A cysteine sits at the very end of the target's chain, in a binding site it shares with histidines, a phenylalanine and a lysine-rich stretch. The target is a dinitrogenase iron-molybdenum cofactor biosynthesis domain-containing protein from Bradyrhizobium.

Target sequence: MKIDSTTFGTITIDGKTYEHDVVVRLSGEIVKRKKKLSKKLHGTSHVLSEDEARFLFERGCDQVVIGSGQMGNVHLSPEAEAYFERKGCEVLLKPTPEAIQMFNRSRARRIGLFHVTC

The starting design is an 84-residue minibinder: QLERRLRRMAREASRAAREARRLRGEERLLVYDNFFDLFDDDDEEEDEVGRLYRSFRRRFVAAQRRSPEAGFEAFERFARRVSQ

Predicted structure:
């Protein structure tokens, strides 16, 4: 599977364009991001919560690639960062245009979270 | 209820439009992104309010890509329309 491109508000994966934030699972399945898991704890989805990190993580994951938005507005809470560290899962956090290239080039068992607006 | 959801969306859109008018550049985009954060839920509704929101978001995203001025105009138009 390949992440084809991103524009403000969109991401295109295997020729299909999504107009919302997405999660790319280890299997390659594309699901909608669960923003409420972060909004409940932090009042915004621009700070990734531990609960959202637990939702993202899958057994066997070596790497989580996070597209932080076109302007890099998304960051991990300390609790989310600690969670991935405890799981032995490397976090790669970059603005979404750069993050999709990292995701495509990676040979690791990785998941993706891509914020498509700011 | 649909009416309650629409009134809330109208209030928040009006607030965001007023704030965006006083801003430029990245600060203005953050106002929009905060508005989308309020209404981009995991459980997208298949009712009239949900369809209205998704249609607006699509139009706003397209306008913003053309220019910041087009994006602002699209947002203000939406705020005015839902407040009526």

The binder's second helix lies against target H46, M71 and C118, an acidic loop faces the lysines, and the third helix covers target F8. Every substitution is made in the binder, and each trial starts from the running best. All structures and outcomes here are computed predictions, with nothing measured at the bench.

## Trial 1: L38→E + D41→E

Binder L38 grazes target K39, and loop residue D41 hydrogen-bonds through its backbone to target K32. Predicted binding is unchanged, so the starting design stays. Both contacts survive, probably because neither depends much on the side chain.

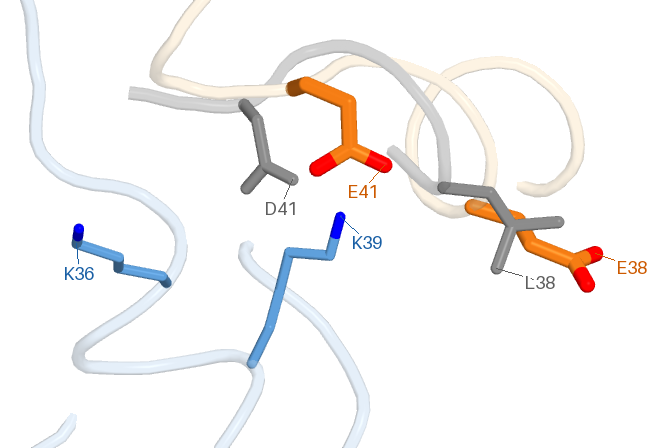
L38→E + D41→E near target K36 and K39, with old side chains gray, new ones orange and target residues blue. These views use one predicted model apiece and draw its polar contacts as dashes; the text follows the consensus of the predictions, so the two can differ.

## Trial 2: L29→I + D42→E

Binder L29 touches target M71 and C118, while D42 nestles against target K34 and K36 and bonds to the backbone between them. The pair is predicted to be harmful. I29 keeps its partners, but E42 disengages, and binder D40 and D41 lose their lysine bonds. The longer acid may fit this loop poorly.

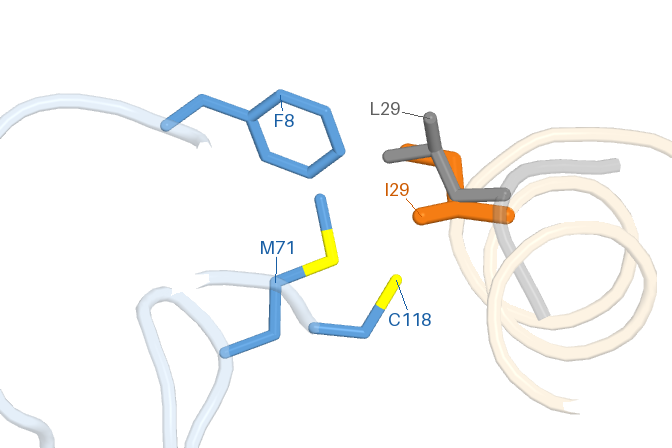
L29→I with target F8, M71 and C118.

## Trial 3: V61→I + Q64→V

On the third helix, V61 rests against target F8 and G9, and Q64 also meets that phenylalanine. Predicted affinity increases, making this the running best. The new residues keep the same partners. More hydrocarbon around the aromatic ring plausibly helps, though neither substitution can be credited alone.

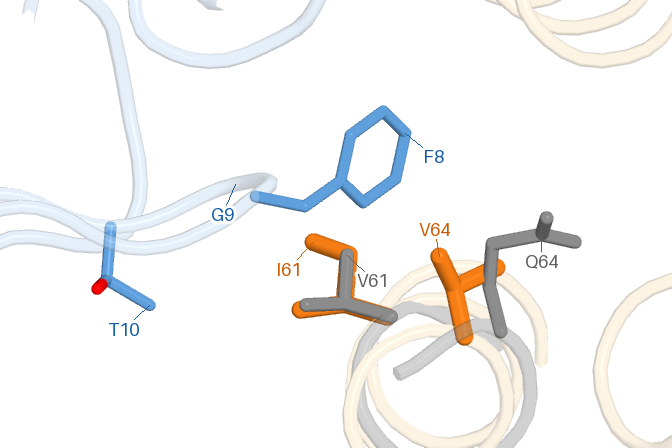
V61→I + Q64→V with target F8, G9 and T10.

## Trial 4: D33→Q + V64→T

Binder D33, on the second helix, hydrogen-bonds to target H46, H115, T117 and the backbone of C118; binder V64 touches target F8. The modelled interface deteriorates sharply. The binder shifts, Q33 trades those bonds for contact with target M71, and T64 loses the ring. Losing the polar network may be what lets the binder slide.

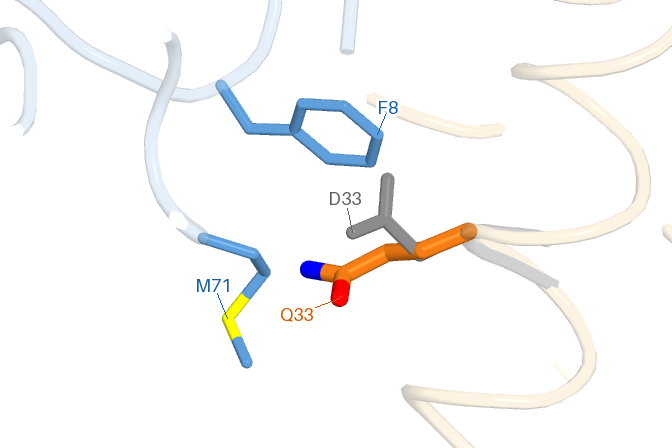
D33→Q with target F8 and M71, the old binder overlaid on the new pose.

## Trial 5: N34→A + D37→N

Binder N34 only brushes target H46, whereas D37 leans on it and hydrogen-bonds to target K39, T44 and S45. Predicted binding is greatly reduced. A34 makes no lasting contact, and N37 loses the bonds to target T44 and the S45 backbone. These hydrogen-bond donors probably prefer a carboxylate to a neutral amide.

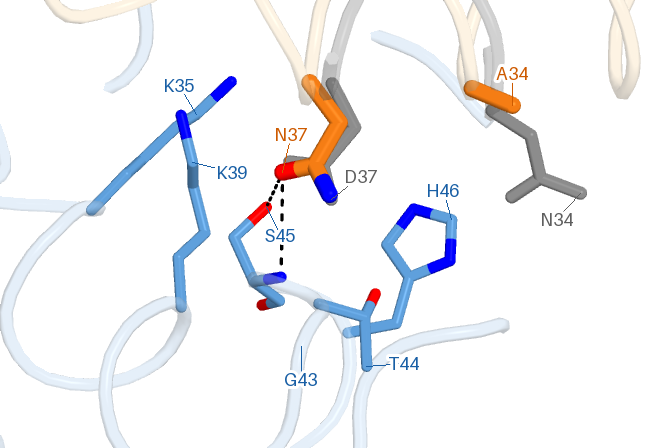
N34→A + D37→N with target K39, T44, S45 and H46.

## Trial 6: L29→K + L30→F

In the running best, L29 contacts target F8 and M71, and L30 contacts target M71, N73 and C118. The change is predicted to be harmless but brings no gain, so it is dropped. F30 covers the same patch, while K29 lets go of target M71. A gain and a loss could be cancelling.

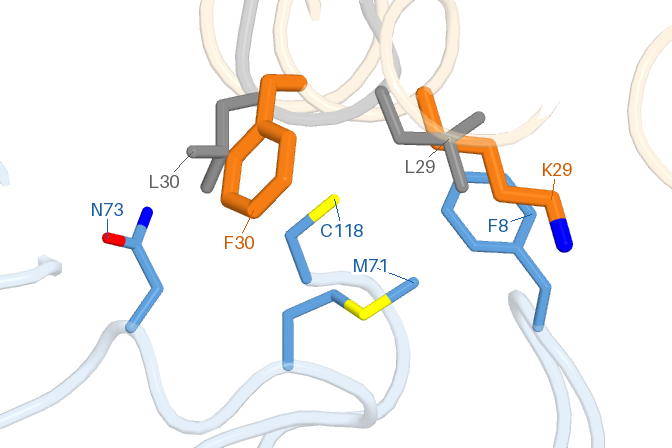
L29→K + L30→F with target F8, M71, N73 and C118.

## Trial 7: D33→M + V64→T

Binder D33 holds the polar network around target H46, and V64 sits against target F8. Predicted binding is essentially unchanged, and the running best stands. M33 lies against target F8, T117 and C118, so nonpolar contact may compensate for the lost hydrogen bonds. T64 stays on the ring, which suggests that glutamine was the main problem in trial 4.

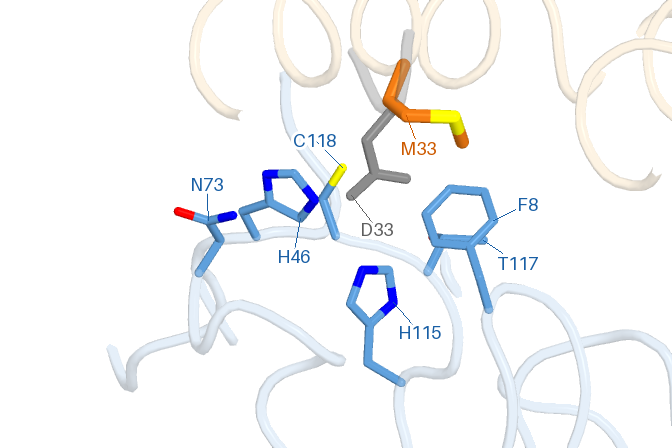
D33→M with target F8, H46, T117 and C118.

## Trial 8: D33→H + R65→S

Binder D33 bonds to the target's histidines and chain end, while R65 skims target T7, F8 and T10. Predicted affinity decreases. H33 bonds to target S45, H46 and T117, and S65 remains peripheral. Binder D37 loses target T44 and H46, hinting that the new ring disturbs its neighbor.

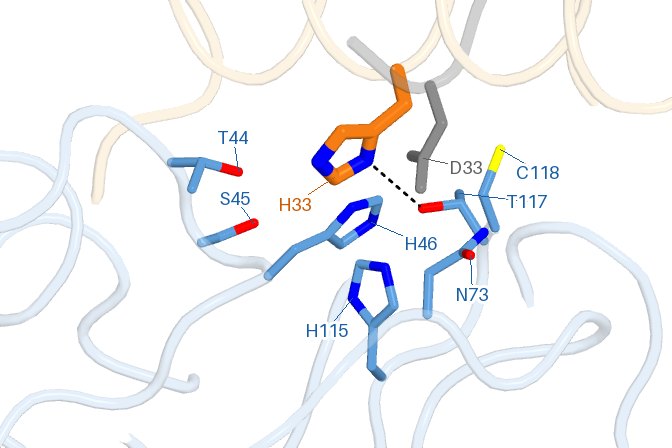
D33→H with target S45, H46, T117 and C118.

## Trial 9: D33→Y + I61→L

This trial replaces the aspartate beside target H46 and the isoleucine over target F8 and G9. It is predicted to impair binding severely. No reliable placement of the binder emerges, so there are no contacts to explain the result.

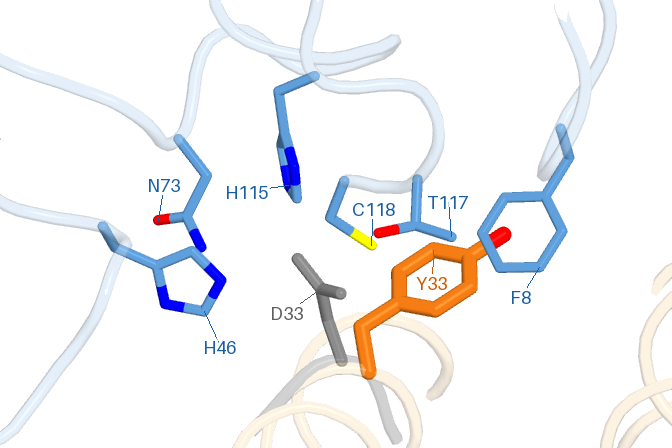
D33→Y overlaid on the earlier design's pose, with target H46, H115, T117 and C118.

## Trial 10: D37→F + L38→M

Binder D37 bonds to target K39, T44 and S45, and L38 lightly meets the same lysine. Predicted affinity decreases steeply. F37 touches those residues without hydrogen-bonding, and M38 stays marginal. As in trial 5, the likely cost is the missing carboxylate.

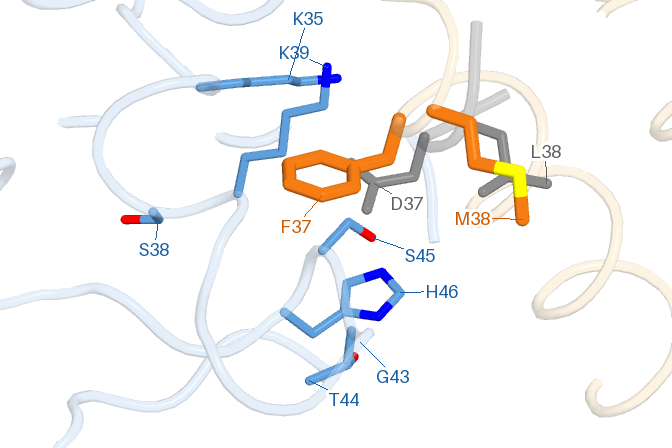
D37→F + L38→M with target K39, T44, S45 and H46.

## Trial 11: L30→F + G71→A

Binder L30 lies on target M71, N73 and C118; binder G71, in the fourth helix, has no stable target contact. The modelled interface improves, and both substitutions are carried forward. F30 may fill the same patch more fully, while A71, still out of contact, may steady its helix. Their contributions cannot be separated.

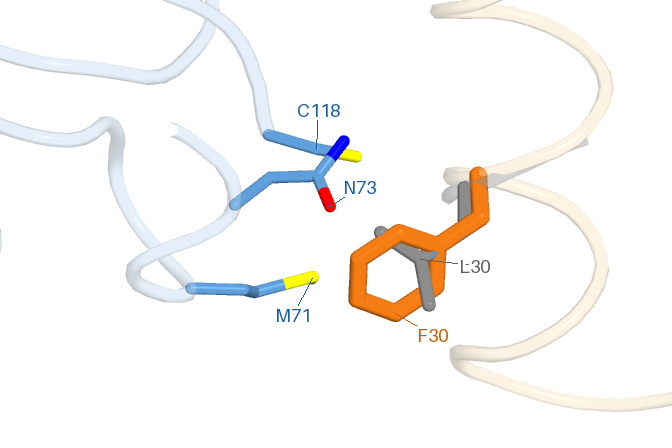
L30→F with target M71, N73 and C118.

## Trial 12: L38→K + D43→E

Binder L38 grazes target K39, and D43 currently has no regular partner. Predicted binding is reduced. K38 and E43 make only glancing contacts, and binder D40 loses its salt bridge to target K35. Extra positive charge may be unwelcome among the target's lysines.

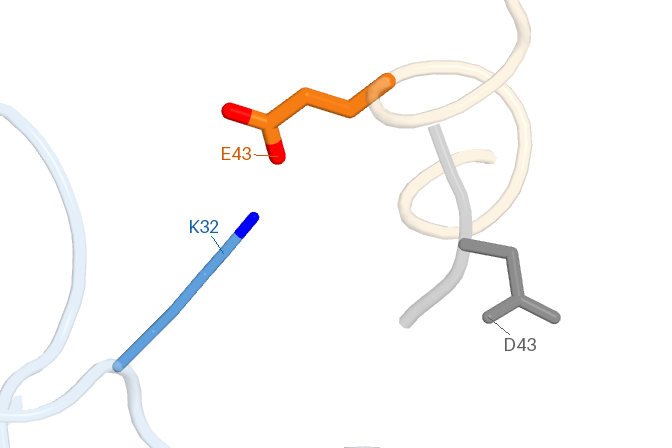
D43→E with target K32, the old binder overlaid on the new pose.

## Trial 13: L29→W + E44→S

Binder L29 touches target M71, and E44 forms a salt bridge with target K32. Together the substitutions are predicted to impair binding. W29 additionally reaches target C118, but S44 detaches. The lost charge pair may outweigh any added packing.

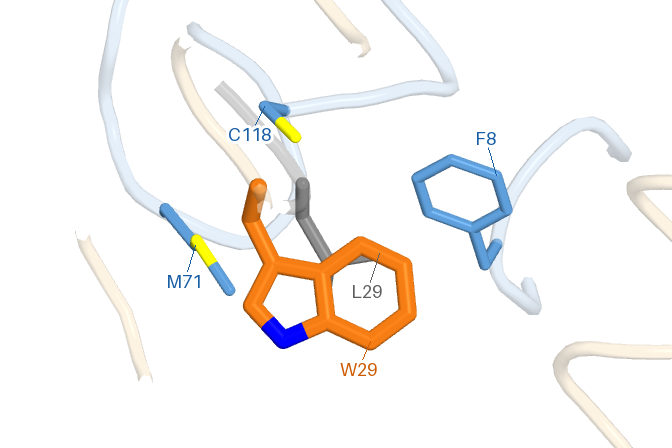
L29→W with target F8, M71 and C118.

## Trial 14: F30→I + V64→F

Binder F30 spans target M71, N73 and C118, and V64 meets target F8. The modelled interface deteriorates badly. I30 retains only the methionine, while F64 still contacts the ring. Reduced coverage at position 30 is a plausible cause, though bulk at 64 could contribute.

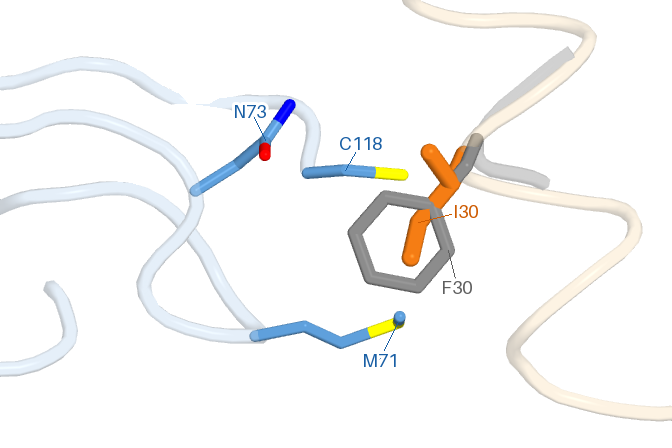
F30→I with target M71, N73 and C118.

## Trial 15: F36→I + F60→L

Binder F36 has no consistent target contact, while F60 touches target F8. The pair is predicted to be helpful and joins the running best. I36 just reaches target F8 and T117, and L60 withdraws. These contacts do not explain the gain; smaller side chains might let the helices settle better.

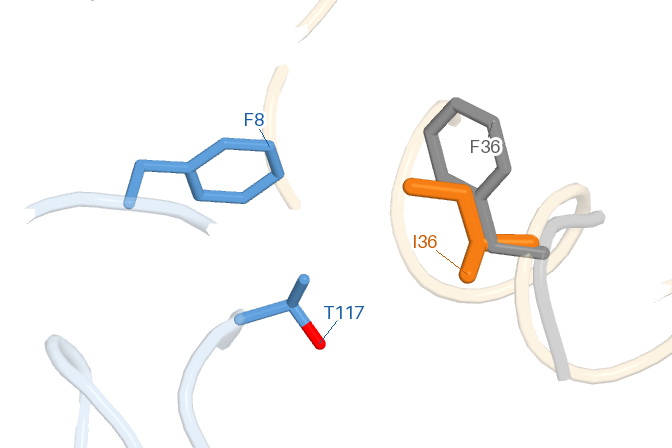
F36→I with target F8 and T117.

## Trial 16: F30→Y + D41→E

Binder F30 covers target M71, N73 and C118, and the D41 backbone bonds to target K32. Predicted affinity holds level, and neither substitution is kept. Y30 and E41 preserve these contacts, suggesting that the patch tolerates an added hydroxyl.

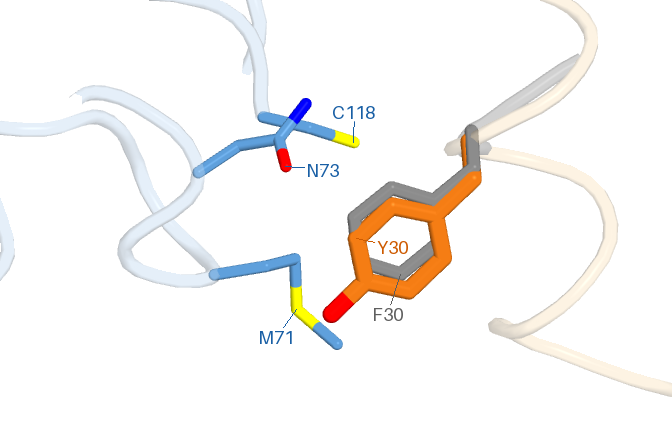
F30→Y with target M71, N73 and C118.

## Trial 17: D33→Y + R58→Y

Binder D33 now bonds to target H46, T117 and C118, and R58 pairs with target E19. This combination is predicted to be very harmful. The binder shifts, Y33 lies against target F8 and C118 without hydrogen bonds, and Y58 gives up the salt bridge. Tyrosine may be too large for position 33, although it is never tested alone.

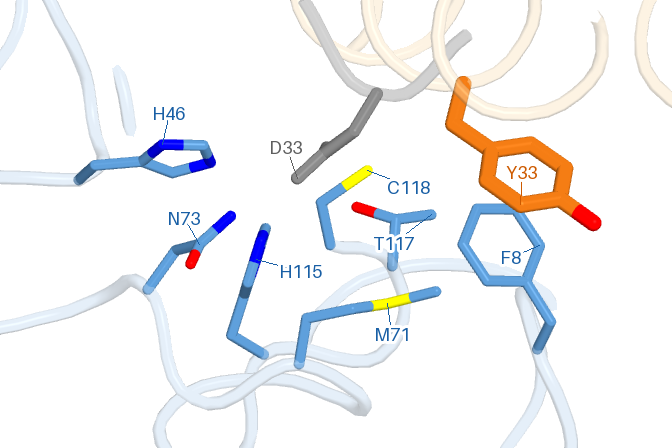
D33→Y with target F8, H46, T117 and C118.

## The final design

The overall best comes from trial 15 and carries L30→F + F36→I + F60→L + V61→I + Q64→V + G71→A. Its interface is modelled with confidence, and predicted binding is greatly improved over the start.

Final sequence: QLERRLRRMAREASRAAREARRLRGEERLFVYDNFIDLFDDDDEEEDEVGRLYRSFRRRLIAAVRRSPEAAFEAFERFARRVSQ

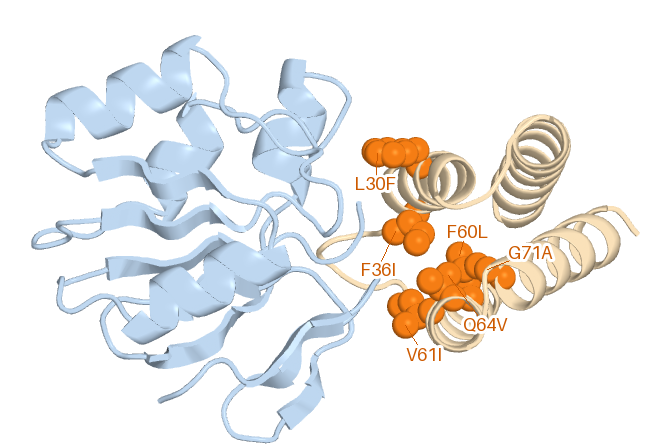
The final complex, with the target pale blue, the binder pale orange and side chains that differ from the start as orange spheres.

## What this target wants

The predictions favor aspartates at binder positions 33 and 37, the first bonding to target H46, T117 and C118, the second to target T44 and S45. Methionine appears tolerable at 33. Designs with glutamine, histidine or tyrosine there, or asparagine or phenylalanine at 37, all lose predicted affinity.

Around this polar center, the predictions favor an aromatic ring at binder position 30 against target M71, N73 and C118, and aliphatic side chains at 36, 60, 61 and 64, on the side of the site around target F8. They also favor keeping the acidic loop, notably D42 and E44, opposite the target's lysines, and R58 opposite target E19. Added positive charge at 38 and a bulky ring at 64 look best avoided, bearing in mind that each of these lessons is inferred from paired substitutions.